Biochemist: The target is prophage P1 protein 9, a phage transcription regulator of the Cro/CI family from Lactiplantibacillus, and the sequence may be just one domain of it. Which part of its surface does the nanobody cover? Residues are numbered sequentially along each chain shown.

Target sequence: MRHWLKEWRDINGLTQKKAAEFLDMPETTLASYEQGHRTPSVGRAKKMAVRMNDISKKKRVKWTYFFEDKVHNTSK

Starting nanobody: QVQLVESGGGLVQPGGSLRLSCAASGFTLSDHIMSWVRQAPGEGFEWVSSISKSGFVFDGDSAKGRFTTSRDDAKNTLYLQMSNLQPEDTGVYYCATALTISSIGGLESWGQGTQVTVSS

Structure prediction before any mutation:
Amino acid sequence: MRHWLKEWRDINGLTQKKAAEFLDMPETTLASYEQGHRTPSVGRAKKMAVRMNDISKKKRVKWTYFFEDKVHNTSK
Amino acid sequence: QVQLVESGGGLVQPGGSLRLSCAASGFTLSDHIMSWVRQAPGEGFEWVSSISKSGFVFDGDSAKGRFTTSRDDAKNTLYLQMSNLQPEDTGVYYCATALTISSIGGLESWGQGTQVTVSS
């Protein structure tokens, strides 16, 4: 579960459908990224972070956040 | 000094069109998320639309299919093209800088507003 991604959607008033449209991907793909069932490639994660930061100044997104749940889980 | 000046409001018949402008001075529009919001008499503010720094537009339910938000960076001006206007669109329309899209709680700098009245 990538709670930071849901938080980014919530602060911007976006549903998964609307956020997926903005990020140019199927809604099921974004849902899978949010739930942690799939992980984007590094290239895709970087593109997503750029677009996500285009619409928010409050909660900056780093592309590395997509991989921190794996690093965090390993270093527990 | 940061200024936002809305214009283009007025009286229009149902089904009519208006183009609102928001001229900015003292800052560059494309460095900010910009929003249109409106307030009907006796109501709270309603988010109408936002435009991202790179020019991507998000429409609220009231704007979808009828209103078009755009920005002319050379003129440092934000536009709201409204079509098929109805009496429920009556209100004061404001442009503002925003911290996020679709939020009225994160609006920073506001214009003075322009009155739109839709009446037969």
């Amino acid at each position: 579960m990538r709670h930071w991604l849901k938080e980014w959607r919530d602060i911007n008033g976006l549903t998964q459908k609307k956020a997926a449209e903005f990020l140019d991907m199927p809604e099921t793909t974004l849902a899978s990224y949010e739930q942690g069932h799939r992980t984007p490639s590094v290239g895709r994660a970087k593109k997503m972070a750029v677009r996500m930061n285009d619409i928010s100044k409050k909660k900056r997104v780093k592309w590395t956040y997509f991989f921190e749940d794996k690093v965090h889980n390993t270093s527990k | 000094q940061v200024q936002l000046v809305e214009s283009g409001g007025g009286l229009v018949q149902p089904g009519g069109s208006l183009r609102l402008s928001c001229a900015a001075s003292g800052f560059t529009l494309s460095d900010h998320i910009m929003s249109w919001v409106r307030q009907a008499p006796g109501e709270g503010f309603e988010w109408v639309s936002s435009i991202s720094k790179s020019g991507f537009v998000f429409d609220g339910d009231s704007a979808k299919g009828r209103f078009t938000t755009s920005r002319d960076d050379a003129k440092n001006t934000l536009y709201l093209q409204m079509s098929n206007l109805q009496p429920e669109d009556t209100g004061v329309y404001y442009c503002a800088t925003a911290l996020t899209i679709s939020s009225i709680g994160g609006l920073e700098s506001w214009g003075q507003g322009t009155q739109v009245t839709v009446s037969s």

Structural biologist: It covers a patch built from helices and a neighboring loop. Phe22 and Ile55 give it a greasy center, with Ile11 and Asn12 close by. Around that lie charges: Lys18, Glu21, Arg51 and Asp54 on the helices, Lys57 and Lys58 in the loop beside Ser56. All of this, structures and verdicts on binding alike, comes from computer prediction, not from the bench, so whether any design really binds is unknown. The starting design has no placement on the target that the model trusts, so its contacts can't be named.

Biochemist: The first step is S52T, in CDR2. What does it do?

Structural biologist: Ser52 has no dependable contacts to compare. The substitution is predicted to diminish binding, and the new model is no more trustworthy. Threonine keeps the hydroxyl and adds a methyl group, but nothing here explains the drop. The starting design remains the best design so far.

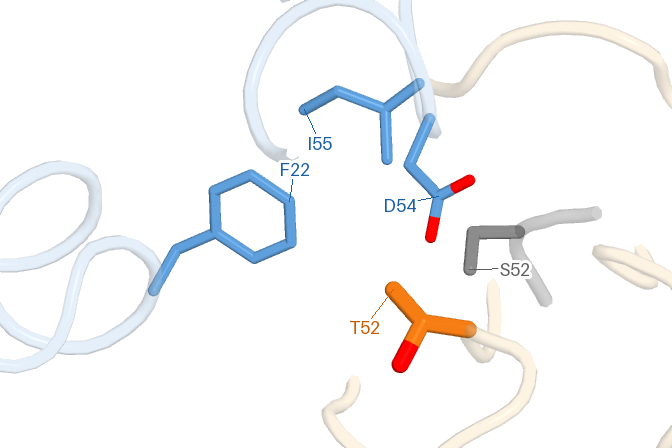
Close-up of S52T, with the old side chain in gray, the new one in orange and target residues Phe22, Asp54 and Ile55 in blue. Dashes in these pictures mark polar contacts in a single prediction; the text goes by what most predictions agree on, which may be fewer bonds.

Biochemist: Next come S52W and K53R in CDR2, with T100S and I101L in CDR3.

Structural biologist: Again there are no reliable starting contacts. Together the four are predicted to diminish binding, still without a trusted placement. Tryptophan is far bulkier than serine, which may be hard to accommodate, but the four changes can't be separated. None is kept.

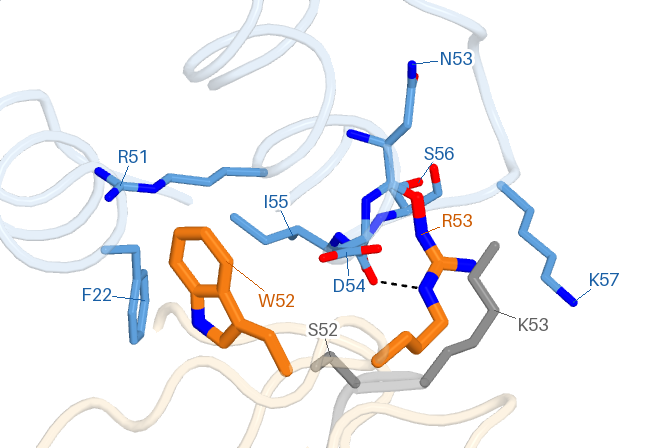
Close-up of S52W and K53R, with target residues including Phe22, Asp54 and Ile55.

Biochemist: What about F56I in CDR2 with S102D in CDR3?

Structural biologist: Neither old residue has a contact we can rely on. The pair is predicted to diminish binding, and the placement stays uncertain. One substitution removes an aromatic ring and the other adds a negative charge; which matters more is unknown. The starting design still stands.

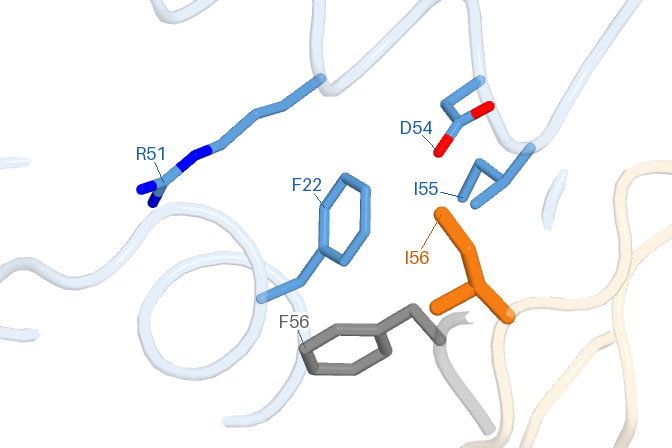
Close-up of F56I, with target residues Phe22, Arg51, Asp54 and Ile55.

Biochemist: Then S52F in CDR2 and T100V in CDR3, both exchanging a hydroxyl for a greasy side chain.

Structural biologist: With the old contacts unknown, only the verdict can be compared: the pair is predicted to leave binding about unchanged. No confident placement emerges, so there is no contact-based reason to offer. Neither substitution is carried forward.

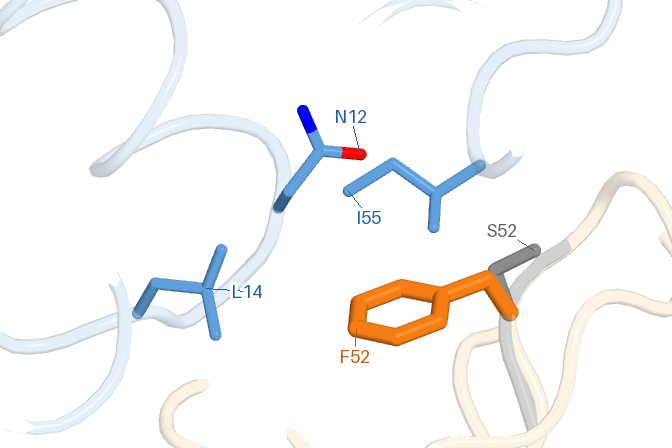
Close-up of S52F, the old binder laid onto the new pose, with target residues Asn12, Leu14 and Ile55.

Biochemist: The next step combines I33L in CDR1 with S52G, S54R and F58P in CDR2.

Structural biologist: All four positions start without dependable contacts. This set is predicted to diminish binding, and the model remains unsure where the nanobody sits. Proline is rigid and lacks phenylalanine's ring, so F58P may contribute, though the step doesn't isolate it. The starting design is kept.

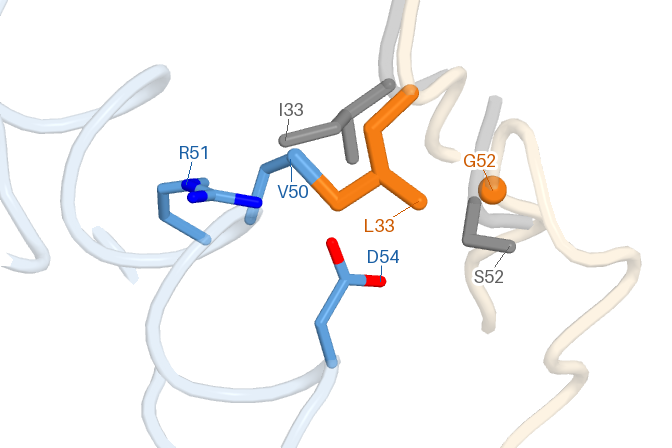
Close-up of I33L and S52G, the old binder laid onto the new pose, with target residues Val50, Arg51 and Asp54.

Biochemist: And K53R in CDR2 with T100G in CDR3?

Structural biologist: There are no trusted contacts before the change. Binding is predicted to diminish, and there are none afterwards either. K53R preserves the positive charge, while T100G removes a whole side chain; the latter may cost more, but that is a guess. Nothing is carried forward.

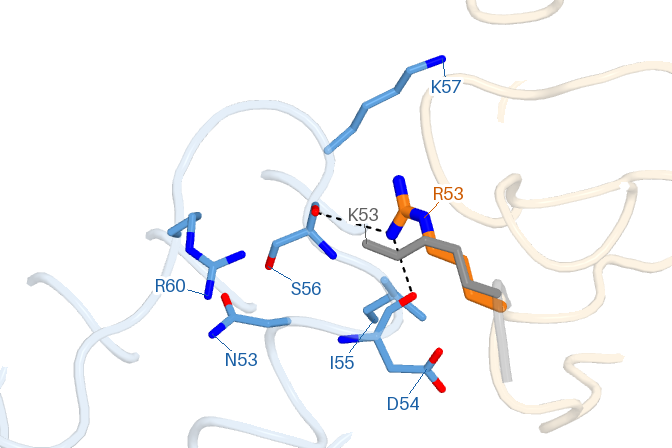
Close-up of K53R, with target residues including Asp54, Ile55 and Lys57.

Biochemist: Now I33P in CDR1, S52T and F58G in CDR2, and I101V in CDR3.

Structural biologist: The old contacts are still undefined. The combination is predicted to diminish binding, again with no convincing placement. Glycine leaves position 58 without any side chain, a plausible but unproven part of the loss. The starting design remains the best design so far.

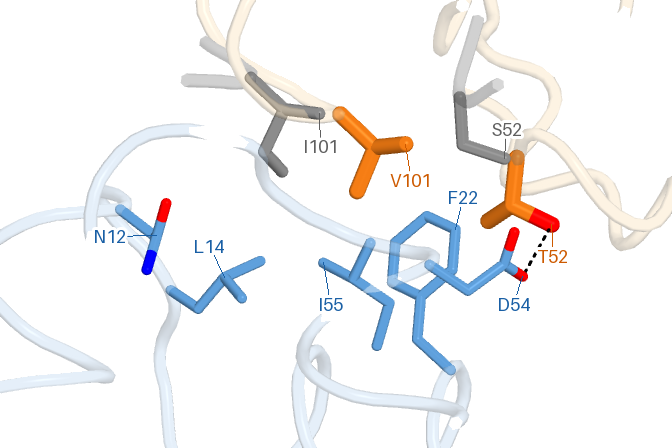
Close-up of S52T and I101V, with target residues including Phe22, Asp54 and Ile55.

Biochemist: The following step also has S52T, now with K53V and F58Y in CDR2 and T100N in CDR3.

Structural biologist: The four old residues have no dependable contacts. Together, these substitutions are predicted to boost binding by a large margin, and the model now settles on a confident placement. Thr52 hydrogen-bonds to the target's Asp54 and lies against Asp54 and Ile55. Tyr58 rests on Phe22 and Ile55. The Asn100 side chain hydrogen-bonds to both the side chain and the backbone of Asn12, and touches Ser56 and Lys58. Val53 only grazes Asp54. Asparagine's polar amide probably suits Asn12, but S52T did not help alone, so the credit belongs to the set. All four are carried forward.

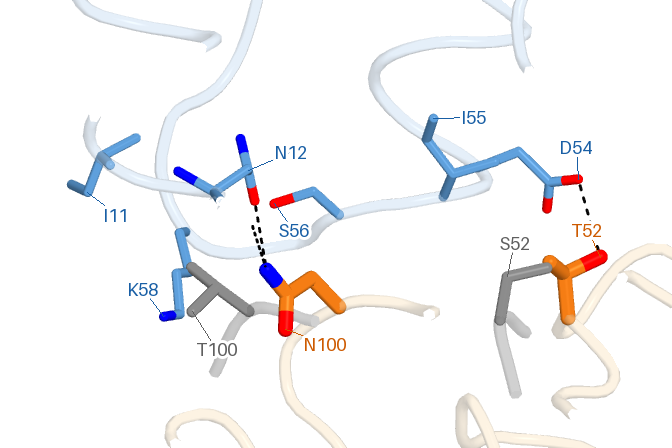
Close-up of S52T and T100N, with target residues including Asn12, Asp54, Ile55 and Lys58.

Biochemist: On that new background come Y58F in CDR2 and N100T, I101V and S103T in CDR3. What do the old residues do?

Structural biologist: Tyr58 and Asn100 make the contacts just described. Ile101 rests on Phe22 and Ile55 and pairs with Ile55 backbone to backbone, while Ser103 has no steady contact. The step is predicted to diminish binding greatly, and the confident placement disappears. Losing tyrosine's hydroxyl and asparagine's amide may both hurt, but their shares can't be told apart. The previous design is kept.

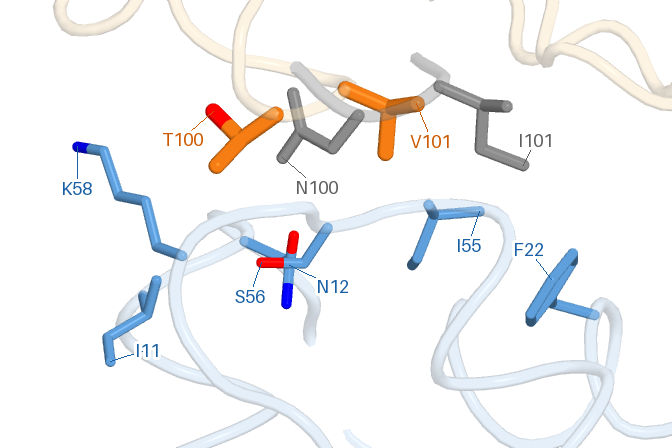
Close-up of N100T and I101V, with target residues including Asn12, Phe22, Ile55 and Lys58.

Biochemist: Next are F56Y and Y58K, both in CDR2.

Structural biologist: Phe56 makes only a slight contact with Asp54, whereas Tyr58 covers Phe22 and Ile55. The pair is predicted to diminish binding by a large margin, with no trusted placement left. Lysine brings a charge and no ring to a greasy spot, a likely problem, though F56Y changes too. Neither is kept.

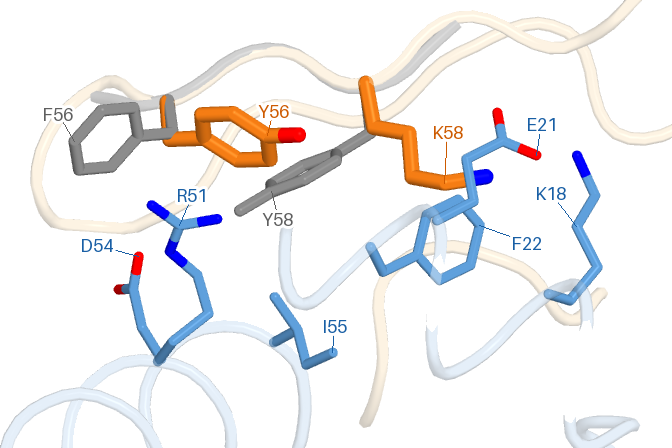
Close-up of F56Y and Y58K, the variant laid onto the earlier design's pose, with target residues including Lys18, Phe22 and Ile55.

Biochemist: How about I33P in CDR1 with S54I in CDR2?

Structural biologist: Ile33 sits against Ile55 and Lys57. Ser54 hydrogen-bonds to Asp54 through both its backbone and its side chain. Changing both is predicted to weaken binding severely, and the placement is lost. An isoleucine side chain can't hydrogen-bond to Asp54, which may be part of the reason. The best design so far is unchanged.

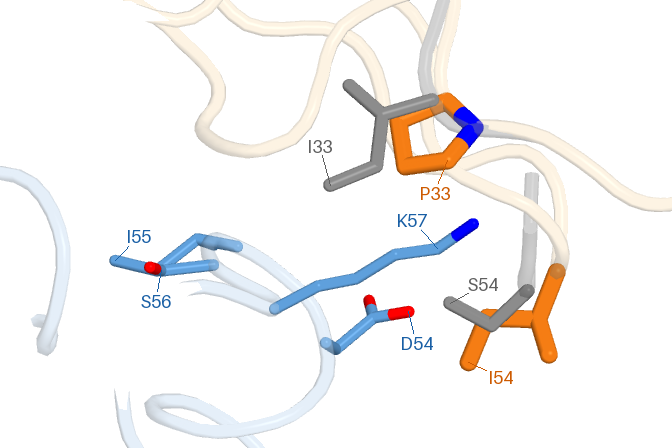
Close-up of I33P and S54I, the variant laid onto the earlier design's pose, with target residues Asp54, Ile55, Ser56 and Lys57.

Biochemist: Then I33Y in CDR1, T52K in CDR2, and N100Y and G106Q in CDR3.

Structural biologist: Ile33, Thr52 and Asn100 all hold the contacts already described, and Gly106 lightly meets Lys58. This set is predicted to diminish binding greatly, with no confident placement. On charge alone, a lysine facing Asp54 looks reasonable, so the result is a caution against judging by charge alone. The model doesn't show which substitution is at fault, and none is carried forward.

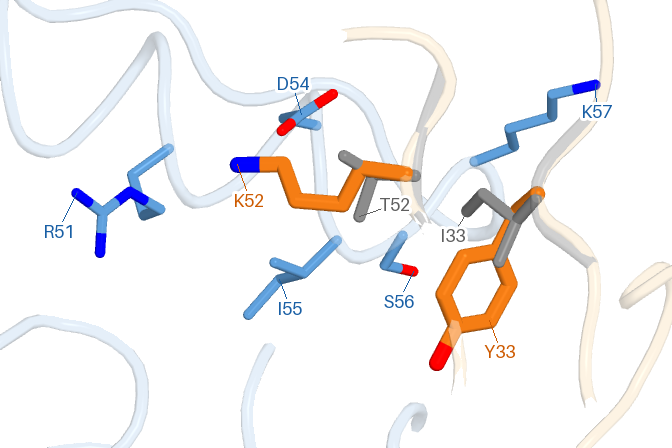
Close-up of I33Y and T52K, the variant laid onto the earlier design's pose, with target residues including Asp54, Ile55 and Lys57.

Biochemist: A single substitution follows: G105D, in CDR3.

Structural biologist: Gly105 has no steady contact with the target. Replacing it is predicted to boost binding, a plain gain. Asp105 forms a salt bridge with the target's Lys58, and the binder's Phe56 now rests on Arg51. Opposite charges attracting is the likely reason, and here no other substitution shares the credit. Asp105 joins the best design so far.

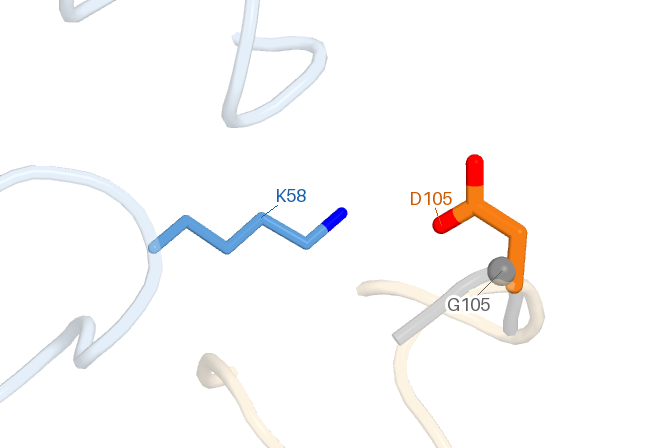
Close-up of G105D, with target residue Lys58.

Biochemist: With Asp105 in place, the next step is N100S and I101W in CDR3.

Structural biologist: Asn100 hydrogen-bonds to Asn12 and touches Ser56 and Lys58; Ile101 keeps its greasy contacts and its backbone pairing with Ile55. The two substitutions are predicted to diminish binding by a large margin, and the placement is no longer trusted. Tryptophan may simply be too large for isoleucine's place, but N100S could matter as much. The Asp105 design stays.

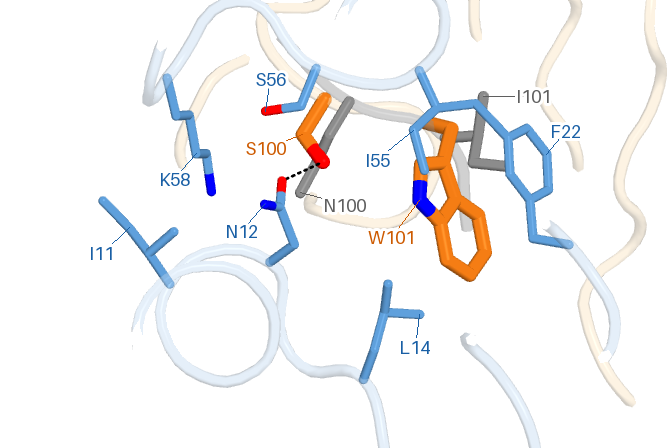
Close-up of N100S and I101W, with target residues including Asn12, Phe22, Ile55 and Lys58.

Biochemist: What happens with V53A and F56N in CDR2, plus N100G and D105G in CDR3?

Structural biologist: Val53 barely meets Asp54, Phe56 rests on Arg51, Asn100 bonds to Asn12, and Asp105 bridges to Lys58. Binding is predicted to fall sharply. Asn56 gains a hydrogen bond to Asp54 and Ala53 still grazes that residue, but Gly100 makes only slight contact with Ile55 and Ser56, and Gly105 makes none. Losing the Asn12 bond and the salt bridge together probably outweighs the gain. All four are dropped.

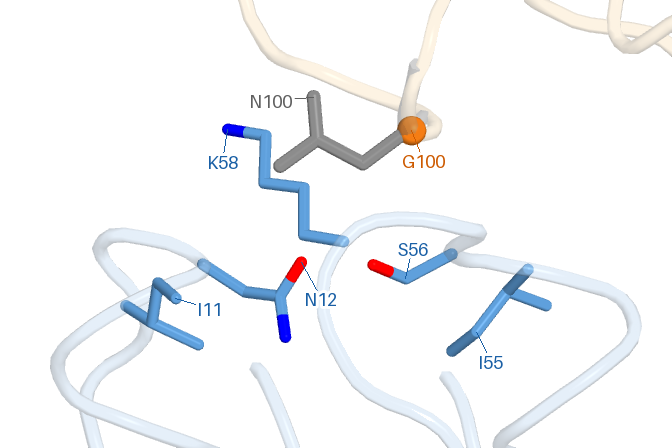
Close-up of N100G, with target residues including Asn12, Ser56 and Lys58.

Biochemist: Now T52Y and S54R, both in CDR2.

Structural biologist: Both old residues hydrogen-bond to Asp54, and Thr52 also lies against Ile55. The pair is predicted to diminish binding greatly, leaving no confident placement. Both new side chains are much larger, so crowding is possible, even though arginine's charge is opposite to that of Asp54. The best design so far keeps Thr52 and Ser54.

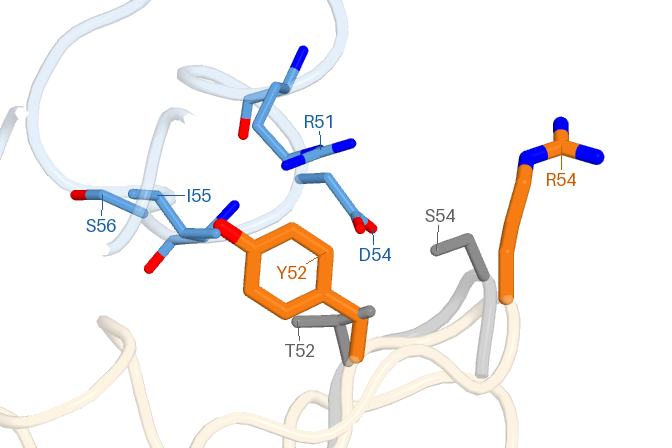
Close-up of T52Y and S54R, the variant laid onto the earlier design's pose, with target residues Arg51, Asp54, Ile55 and Ser56.

Biochemist: Next, H32Q in CDR1, S54Y and Y58E in CDR2, and N100Q in CDR3.

Structural biologist: His32 only brushes Lys57; the other three hold their usual contacts. The set is predicted to diminish binding by a large margin, despite new contacts. Gln32 hydrogen-bonds to Lys57. Tyr54 touches Val50 and Asp54 and keeps a backbone bond to Asp54. Glu58 bridges to Lys18 and still touches Phe22, but not Ile55. Gln100 bonds to the backbone of Asn12 and to Lys58. Meanwhile, the salt bridges from the binder's Lys64 to Glu21 and from Asp105 to Lys58 vanish, which may outweigh the additions. Nothing is kept.

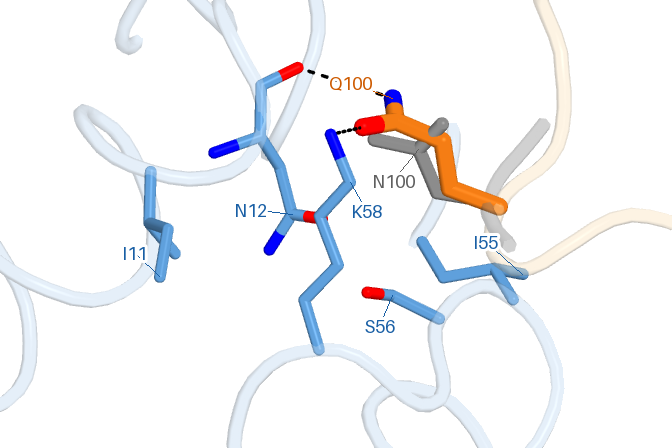
Close-up of N100Q, with target residues including Asn12, Ser56 and Lys58.

Biochemist: And Y58V in CDR2 with S102G in CDR3?

Structural biologist: Tyr58 covers Phe22 and Ile55, and Ser102 also rests on Phe22. Together, the changes are predicted to diminish binding greatly. Val58 reaches only Phe22 and Gly102 has no steady contact, though Ile33 gains Ser56 and Phe56 gains Ile55. The likely reason is thinner cover over Phe22, without saying which substitution costs more. Both are left behind.

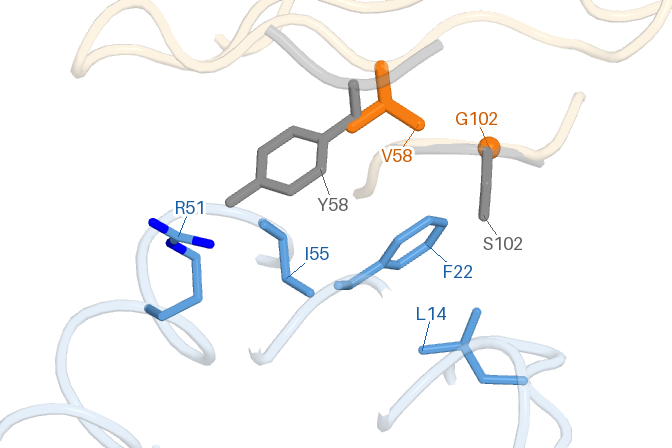
Close-up of Y58V and S102G, with target residues Leu14, Phe22, Arg51 and Ile55.

Biochemist: Then H32V in CDR1 with S102A in CDR3.

Structural biologist: His32 makes slight contact with Lys57, and Ser102 lies on Phe22. The pair is predicted to boost binding, again a plain gain. Val32 has no steady contact, Ala102 stays on Phe22, and Phe56 lets go of Arg51. Alanine may suit greasy Phe22 better than a hydroxyl does, but the contacts don't really account for the gain, and the two aren't separated. Both are carried forward.

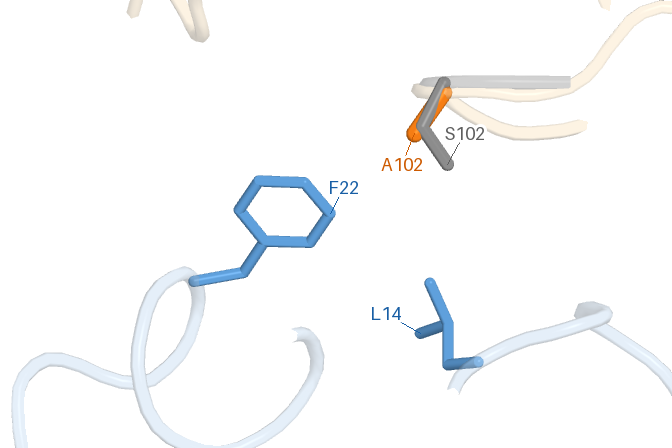
Close-up of S102A, with target residues Leu14 and Phe22.

Biochemist: So which design ends up on top?

Structural biologist: This last one. It differs from the start by H32V, S52T, K53V, F58Y, T100N, S102A and G105D, and is predicted to bind far better, with a confident placement.

Final nanobody: QVQLVESGGGLVQPGGSLRLSCAASGFTLSDVIMSWVRQAPGEGFEWVSSITVSGFVYDGDSAKGRFTTSRDDAKNTLYLQMSNLQPEDTGVYYCATALNIASIDGLESWGQGTQVTVSS

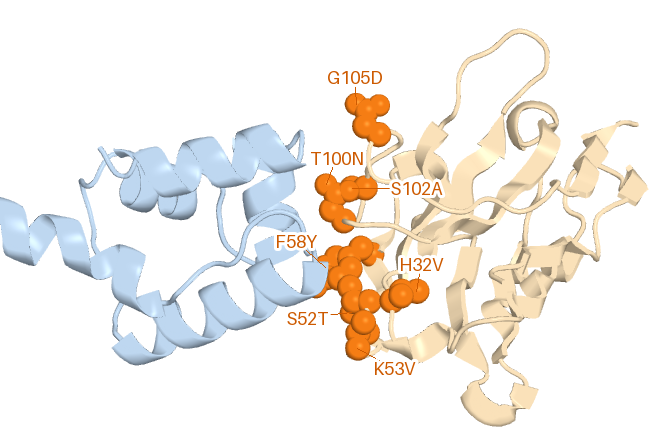
The whole final complex, target in pale blue and binder in pale orange, with the side chains that differ from the start as orange spheres.

Biochemist: What does this target want from a binder?

Structural biologist: The predictions favor a greasy, well-fitted center. Tyr58, Ile101, Ala102 and the framework's Trp47 cover Phe22; Tyr58 and Ile101 also reach Ile55, joined by Ile33. At 58, an aromatic side chain with a hydroxyl is favored: phenylalanine, valine, lysine, glutamate, proline and glycine all appear in weaker sets. Ile33 and Ile101 also look worth keeping, since every set replacing them is predicted to do worse.

Around that center, the predictions favor small hydroxyl side chains facing Asp54: Thr52 and Ser54. Thr52 helps only in company, and larger replacements at either position never show a gain. Asn100 suits Asn12, and even its close relative glutamine sits in a losing set. For charge, an acid at 105 to meet Lys58 is the best-supported single lesson. The framework's Asp61 and Lys64 pair with Lys18 and Glu21, but they are never varied, so their worth is untested.

What to avoid, on these predictions, is a charge at 58, a bare glycine at 100 or 102, or a bulky side chain at 52 or 54. Most of those warnings come from combined substitutions, so they are leads to test singly, not rules.